# Design review: a minibinder against KhpA

The target was the bacterial RNA-binding protein KhpA, possibly a single domain of it. Its site was a largely helical surface, with aliphatic side chains in the middle and charged ones around the rim.

Target sequence: MSALKDIVELTAKELVDNKDKVRVTEIEGEKTVVIELRVDPAELGKVIGKQGRIARALRTILTAIGRKIGKRVVLEILE

Starting minibinder, 86 residues: SEEEALEEAKLRRAKELEAKFDEVVTTPEEMAAFVALLTEFAKRSRVAMLALKRVFRRLKADEDVREAFEAIGGDVDAVQRLVDAN

Here is the predicted structure of the unmutated complex.
Amino acid sequence: MSALKDIVELTAKELVDNKDKVRVTEIEGEKTVVIELRVDPAELGKVIGKQGRIARALRTILTAIGRKIGKRVVLEILE
Amino acid sequence: SEEEALEEAKLRRAKELEAKFDEVVTTPEEMAAFVALLTEFAKRSRVAMLALKRVFRRLKADEDVREAFEAIGGDVDAVQRLVDAN
């Protein structure tokens, strides 16, 4: 079970009303892990947050986790 | 009461959220980022607010975490006011 995927999924499901539309995909490469987060397009703002503060804070945490596993983590928030 | 049962369930989820992040958050900088995330999160989620109350107590008790939080632009007094109002 991936801590990266789990953290993103837990966070997104607490932020949005339509939890059934939350999809998290982890694409693991040799030096990079891409986490793709999809939510109901109408609720993208809830995940990004005012002035992007939620997305930025989440990316900071994911980057810190990535350093511990020797990988660069990229979070993509998709429609 | 039904209200008490719902609040207890949300507190349980808040503890689970905190525990999940504790698996990966180990430095003052990381904890500061977690508090910053919860602060924005708590404006939309009762579970996040309850987690913030728990984690913010830890921030206040740890000078290194407090300093890291302020270094990234966090406002300890603003978080205190937010927690006190909810």
């Amino acid at each position: 079970m991936s801590a990266l995927k789990d953290i993103v999924e837990l966070t997104a499901k607490e932020l949005v009303d339509n939890k059934d539309k939350v999809r998290v995909t982890e694409i693991e490469g040799e030096k990079t892990v891409v986490i793709e987060l999809r939510v109901d397009p109408a609720e993208l703002g809830k995940v990004i947050g005012k002035q992007g503060r939620i997305a930025r804070a989440l990316r900071t945490i994911l980057t810190a986790i990535g350093r511990k596993i020797g990988k660069r983590v990229v979070l993509e928030i998709l429609e | 009461s039904e209200e008490e049962a719902l609040e207890e369930a949300k507190l349980r989820r808040a503890k689970e959220l905190e525990a999940k992040f504790d698996e990966v958050v180990t430095t003052p900088e990381e904890m500061a980022a977690f508090v910053a995330l919860l602060t924005e999160f708590a404006k939309r989620s009762r579970v996040a607010m309850l987690a913030l109350k728990r984690v913010f107590r830890r921030l206040k008790a740890d000078e290194d975490v407090r300093e890291a939080f302020e270094a990234i632009g966090g406002d300890v007094d603003a978080v205190q006011r937010l927690v006190d109002a909810n």

Binder helix 1 lay along target D6, I7 and L10 and reached toward I65 and K68. Binder helix 2 ran from target K68 across I61 and L58 to T11, E14 and L15. All structures and effects on binding came from computational prediction, and none was measured. Each variant was made from, and compared with, the best design up to that point, called the parent sequence. Mutations always refer to the binder.

## The hydrophobic middle of the site

The first variant combined F21→L with S45→T. F21 had rested against target I7 and I61, while S45, in a loop, had grazed target E14. Predicted affinity was essentially unchanged, and the parent sequence was retained. L21 kept only the I7 contact, and the binder shifted, losing salt bridges to target D6 and E14 but gaining one to R67 and packing against A57 and A64. These gains may have offset the losses.

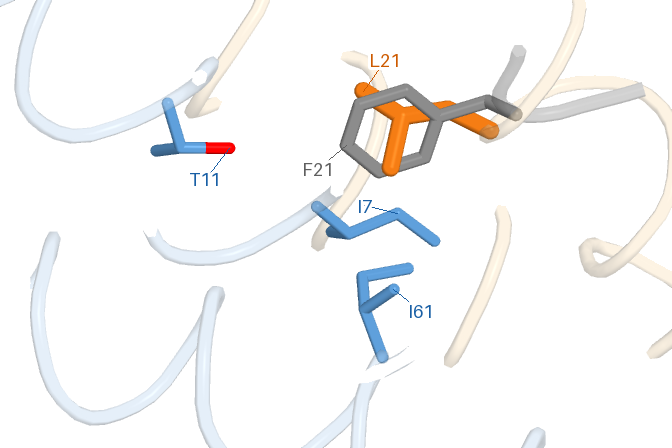
F21→L beside target I7, T11 and I61, with the old side chain in gray, the new one in orange and target residues in blue. Each close-up shows one of several predicted models, with close polar atoms joined by dashes; the text goes by what most predictions agree on, which may be fewer bonds.

F41→R replaced a helix 2 ring that had covered target T11, E14 and L15. Predicted affinity fell sharply, and the binder could no longer be placed reliably. Although target E14 offered an opposite charge, this spot probably needed a nonpolar surface that arginine could not supply.

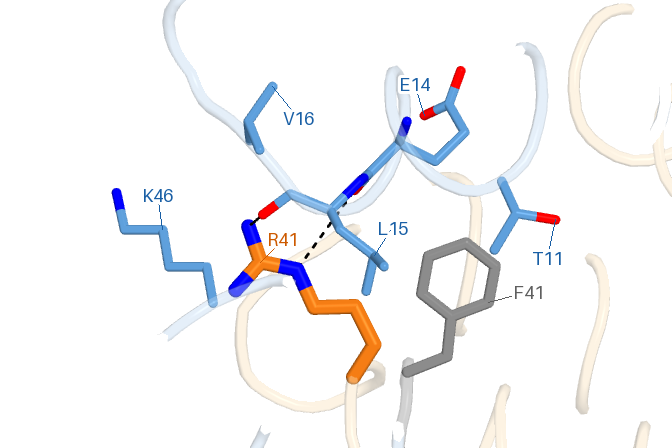
F41→R with target T11, E14, L15, V16 and K46.

T26→W and L37→Y were made together. Loop residue T26 had hydrogen-bonded to target K68, and L37 in helix 2 had sat against target A57, L58 and I61. This variant was expected to be a much weaker binder, and it gave no trustworthy model of the complex. Burying a tyrosine hydroxyl or losing the loop's hydrogen bond could each have been costly, but the effects were not separated.

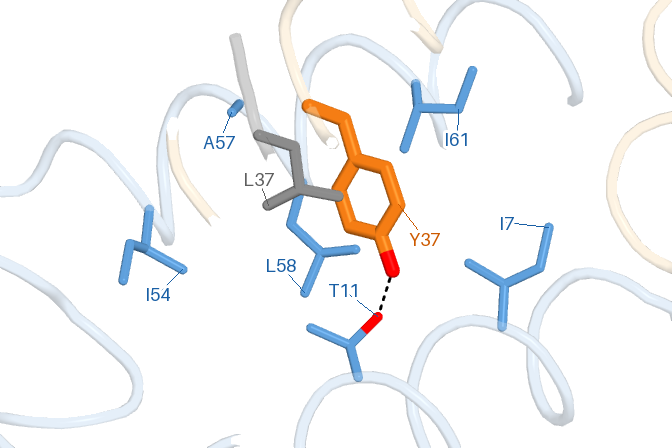
L37→Y among target I7, T11, I54, A57, L58 and I61.

## Helix 1, the loops and the charged rim

K20→L changed a helix 1 lysine that had lain across target D6, I7 and L10 and formed a salt bridge with D6. The variant was predicted to bind worse. Leucine preserved the contacts with I7 and L10 but lost D6, suggesting that the lysine's charged tip mattered alongside its hydrocarbon stem.

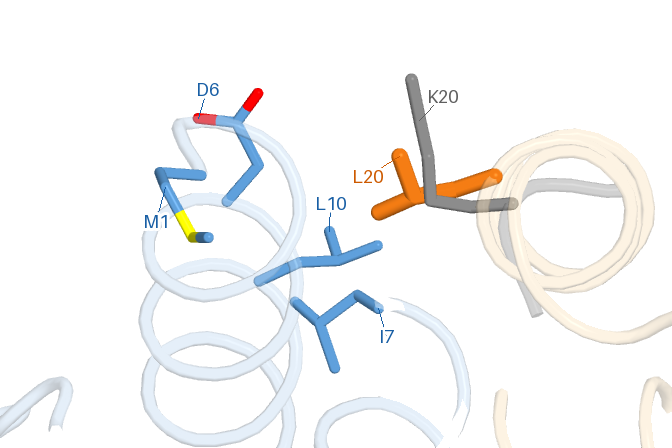
K20→L near target M1, D6, I7 and L10.

The next variant paired V25→Y with R44→E. Loop residue V25 had only brushed target K68, and R44 in helix 2 had leaned on target K46 despite their like charges. Predicted affinity decreased. Y25 reached target A3 and I65, but E44 found no stable partner, and binder F21, V24 and T26 lost contacts with target I7, I65 and K68, respectively. The tyrosine may have displaced its neighbours, though the charge reversal could also have contributed.

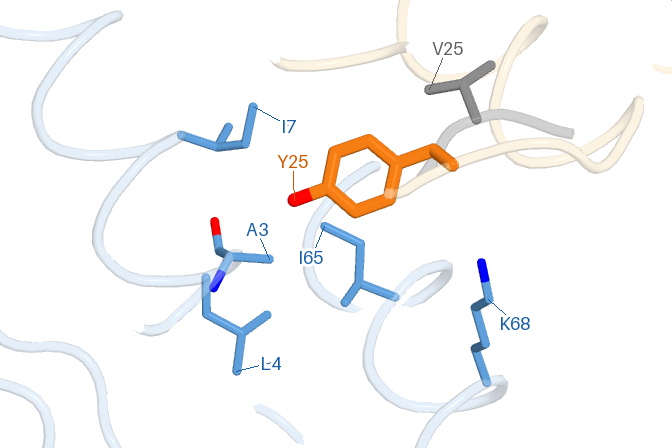
V25→Y with target A3, L4, I7, I65 and K68.

F21→I and R44→V exchanged the ring on target I7 and I61, and the arginine beside target K46, for smaller branched side chains. The result was expected to be a weaker binder. I21 made no persistent contact, and V44 only skimmed target L15. Lost packing at either position may have outweighed any relief from charge repulsion.

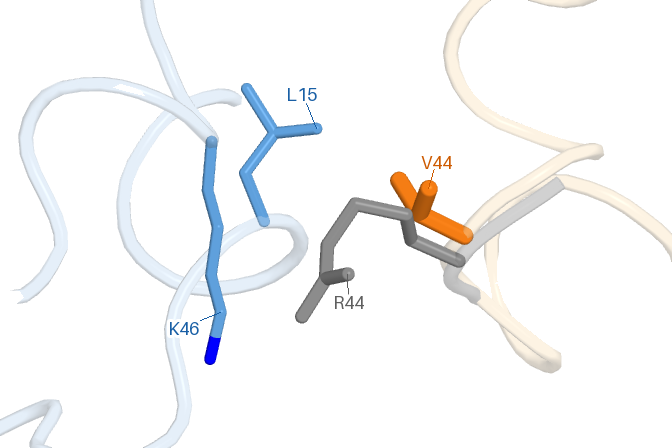
R44→V beside target L15 and K46.

R13→N and S45→R both altered the surroundings of target E14, which had formed a salt bridge with R13 in helix 1 and lightly touched binder S45. Predicted affinity fell. R45 took over the salt bridge but came near the positive target K19, while N13 hardly reached target L10 and E14. The binder also shifted, trading its salt bridge with target D6 for one with R67. Pairing with E14 from the loop seemed a poorer arrangement, although neither mutation was tested alone.

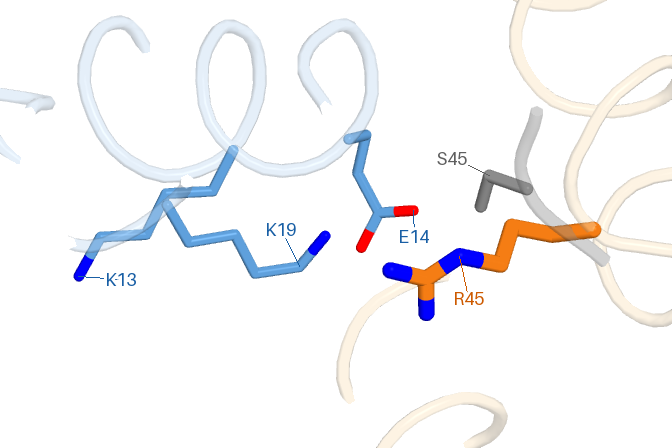
S45→R near target K13, E14 and K19, with the old binder superimposed on the new pose.

## The centre of helix 2

E40→Y came with F41→H. E40 had packed and paired its charge with target R53, and F41 had covered target T11, E14 and L15. The variant was predicted to bind far worse, with a placement too uncertain to assign contacts. As with arginine, a more polar residue at position 41 may have been a poor fit, but removing the acid at position 40 was another possible cause.

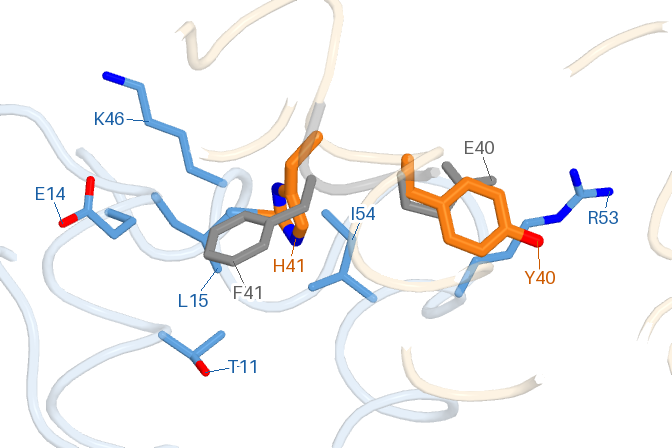
F41→H and E40→Y with target T11, E14, L15, K46, R53 and I54.

L37→F put an aromatic ring where leucine had met target A57, L58 and I61. Predicted affinity increased, and this variant became the parent sequence. F37 kept A57 and L58 and reached target T11 in place of I61, so the larger side chain probably bridged the target's helices better. In the earlier variant with tyrosine here, the hydroxyl or the accompanying T26→W was therefore a likelier problem than the ring.

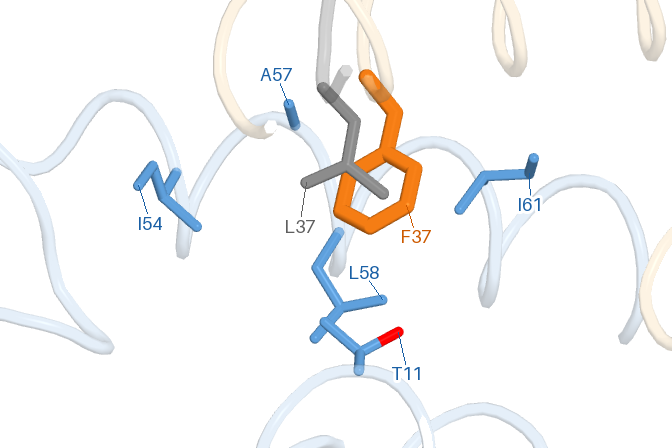
L37→F among target T11, I54, A57, L58 and I61.

## The C-terminal turns of helix 1

With F37 in place, F21→I was tried alone, again replacing the ring that touched target I7 and I61. Predicted affinity decreased steeply. I21 held only I7, and binder R13 moved away from the like-charged target K19. Leucine had also given up I61 without an overall penalty, albeit alongside S45→T, so shape was a plausible cause. Isoleucine branches next to the backbone, which restricts its packing and suits a helix less well.

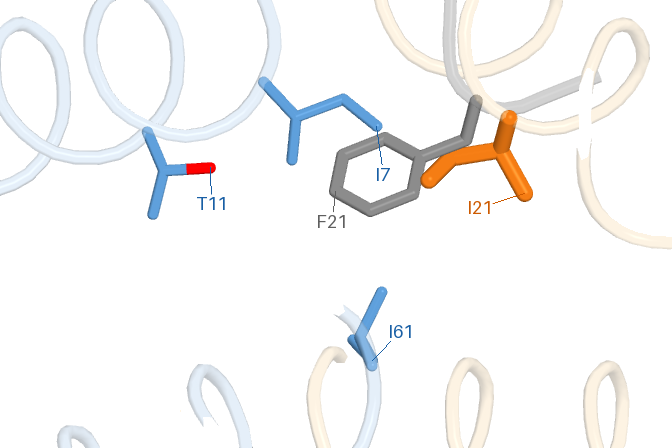
F21→I beside target I7, T11 and I61.

V24→F enlarged a residue that had nestled against target I65 and made a backbone hydrogen bond to target K68. This variant was predicted to bind worse. F24 kept I65 and added target A3, but the hydrogen bond disappeared, perhaps because the ring held the end of the helix away from the target.

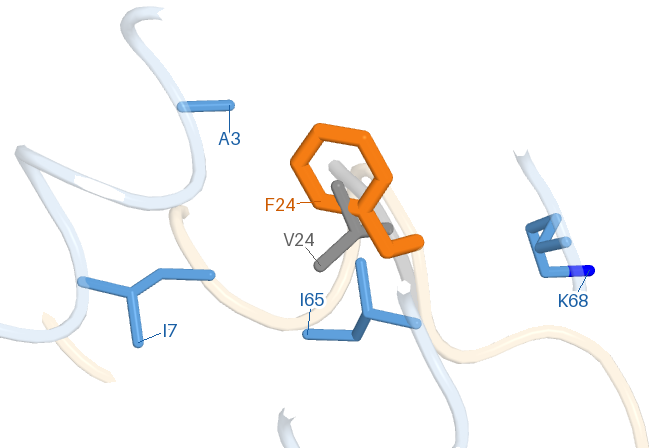
V24→F with target A3, I7, I65 and K68.

V24→S put a small polar side chain at the same spot, where valine had engaged target I65 and K68. It was expected to make a far weaker binder. Serine retained both the I65 contact and the backbone hydrogen bond, so the contacts did not explain the result. Poorer burial of nonpolar surface was one possibility.

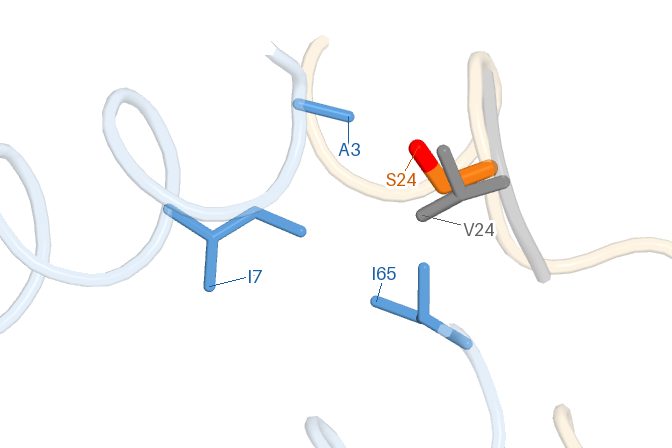
V24→S near target A3, I7 and I65.

F21→T substituted threonine for the ring lying on target I7 and I61. Predicted affinity fell a long way. T21 made only glancing contact with I7. Threonine shares isoleucine's β-branching and is smaller and more polar, consistent with this position needing a hydrophobic group that extends farther from the backbone.

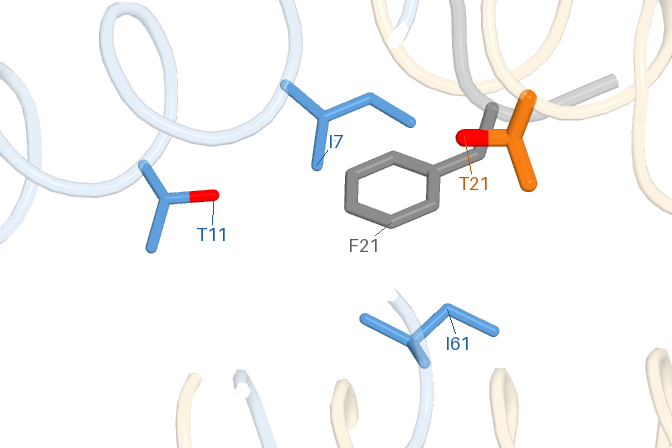
F21→T beside target I7, T11 and I61.

## Helix 2 and its flanks

A33→L lengthened a helix 2 side chain that, in the parent sequence, only just reached target I61. Predicted affinity rose substantially, and the mutation was carried forward with F37. L33 settled against target T60 and I61, and binder E30 gained packing against target K68. Leucine probably filled space that alanine had left open, while remaining well suited to a helix.

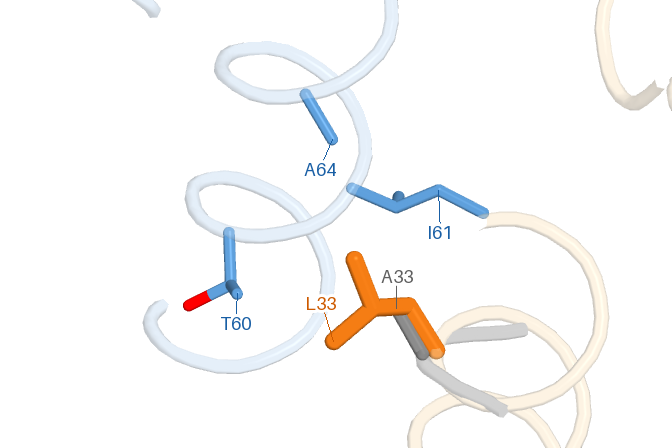
A33→L with target T60, I61 and A64.

E30→Y and K43→W placed aromatic residues toward opposite ends of helix 2. E30 had lain against target K68 in a salt bridge, and K43 had been near the like-charged target R53. The variant was predicted to bind much worse. Y30 touched target A64 and K68 and hydrogen-bonded to the A64 backbone, while W43 had no consistent partner. Binder F37 gained target I61, and binder F41 lost target E14. The missing salt bridge was a plausible cost, though the tryptophan's share was unknown.

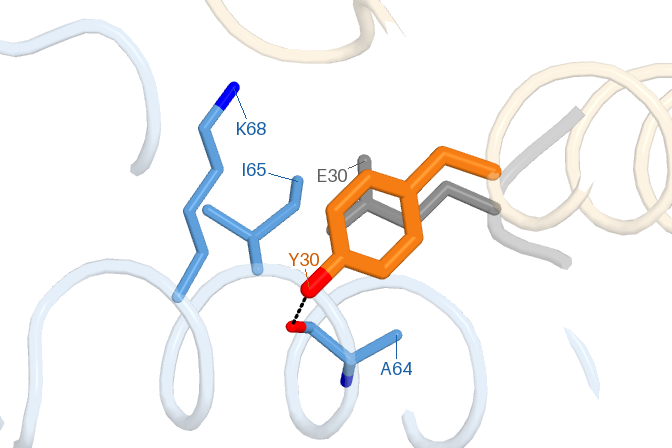
E30→Y near target A64, I65 and K68.

F34→M was combined with A48→G. F34 had packed against target I61, whereas A48 in helix 3 had made no lasting contact. Predicted affinity increased, and both mutations were kept. M34 only grazed I61, and G48 remained out of steady contact. Elsewhere, binder L17 and E23 gained target I7 and A3, while binder K20, F21 and E40 lost target L10, I61 and I54, respectively. Subtle repacking may have helped, but the contacts gave no clear explanation, and neither mutation could be credited alone.

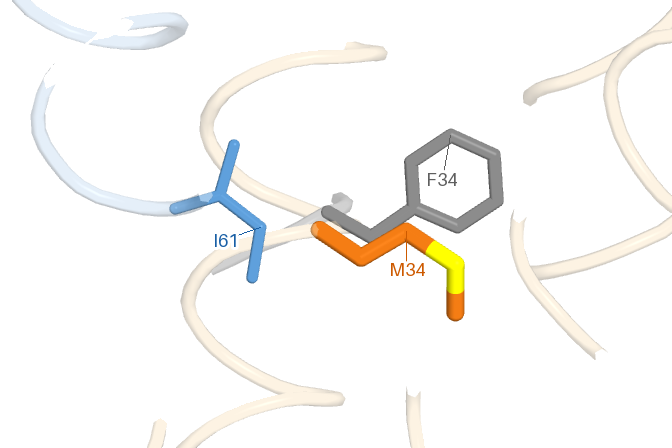
F34→M beside target I61.

## The interface as a whole

The best design overall carried A33→L, F34→M, L37→F and A48→G. It was expected to be a much stronger binder than the starting design, and its interface was modelled with confidence.

Final sequence: SEEEALEEAKLRRAKELEAKFDEVVTTPEEMALMVAFLTEFAKRSRVGMLALKRVFRRLKADEDVREAFEAIGGDVDAVQRLVDAN

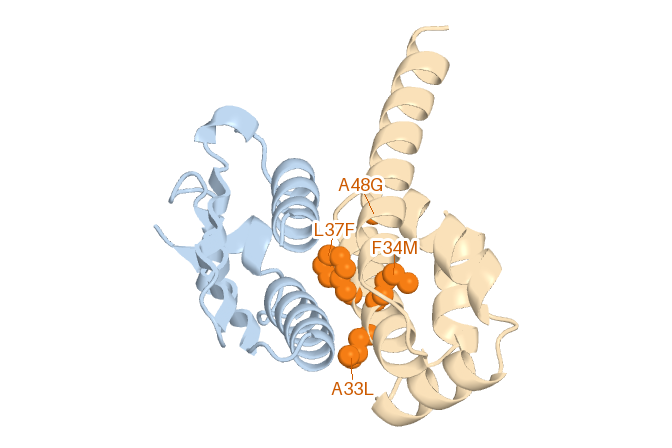
The whole final complex, with the target in pale blue, the binder in pale orange and side chains that differ from the start as orange spheres.

The predictions favored a hydrophobic face on binder helix 2: leucine at 33 against target T60 and I61, phenylalanine at 37 against target T11, A57 and L58, and phenylalanine at 41 over target T11, E14 and L15. Binder M34 and G48 were supported only as a pair. On helix 1, they favored phenylalanine, or possibly leucine, at 21 against target I7, and a compact valine at 24 against target I65.

Around that core, the preferred models kept salt bridges from binder R13, K20 and E30 to target E14, D6 and K68, respectively, although only K20 was tested in isolation. They also kept hydrogen bonds to target K68 from binder T26 and the V24 backbone. The predictions argued against β-branched residues at 21, a bulky ring or small polar residue at 24, charged or polar replacements at 41, and giving up the rim's salt bridges for more hydrophobic side chains.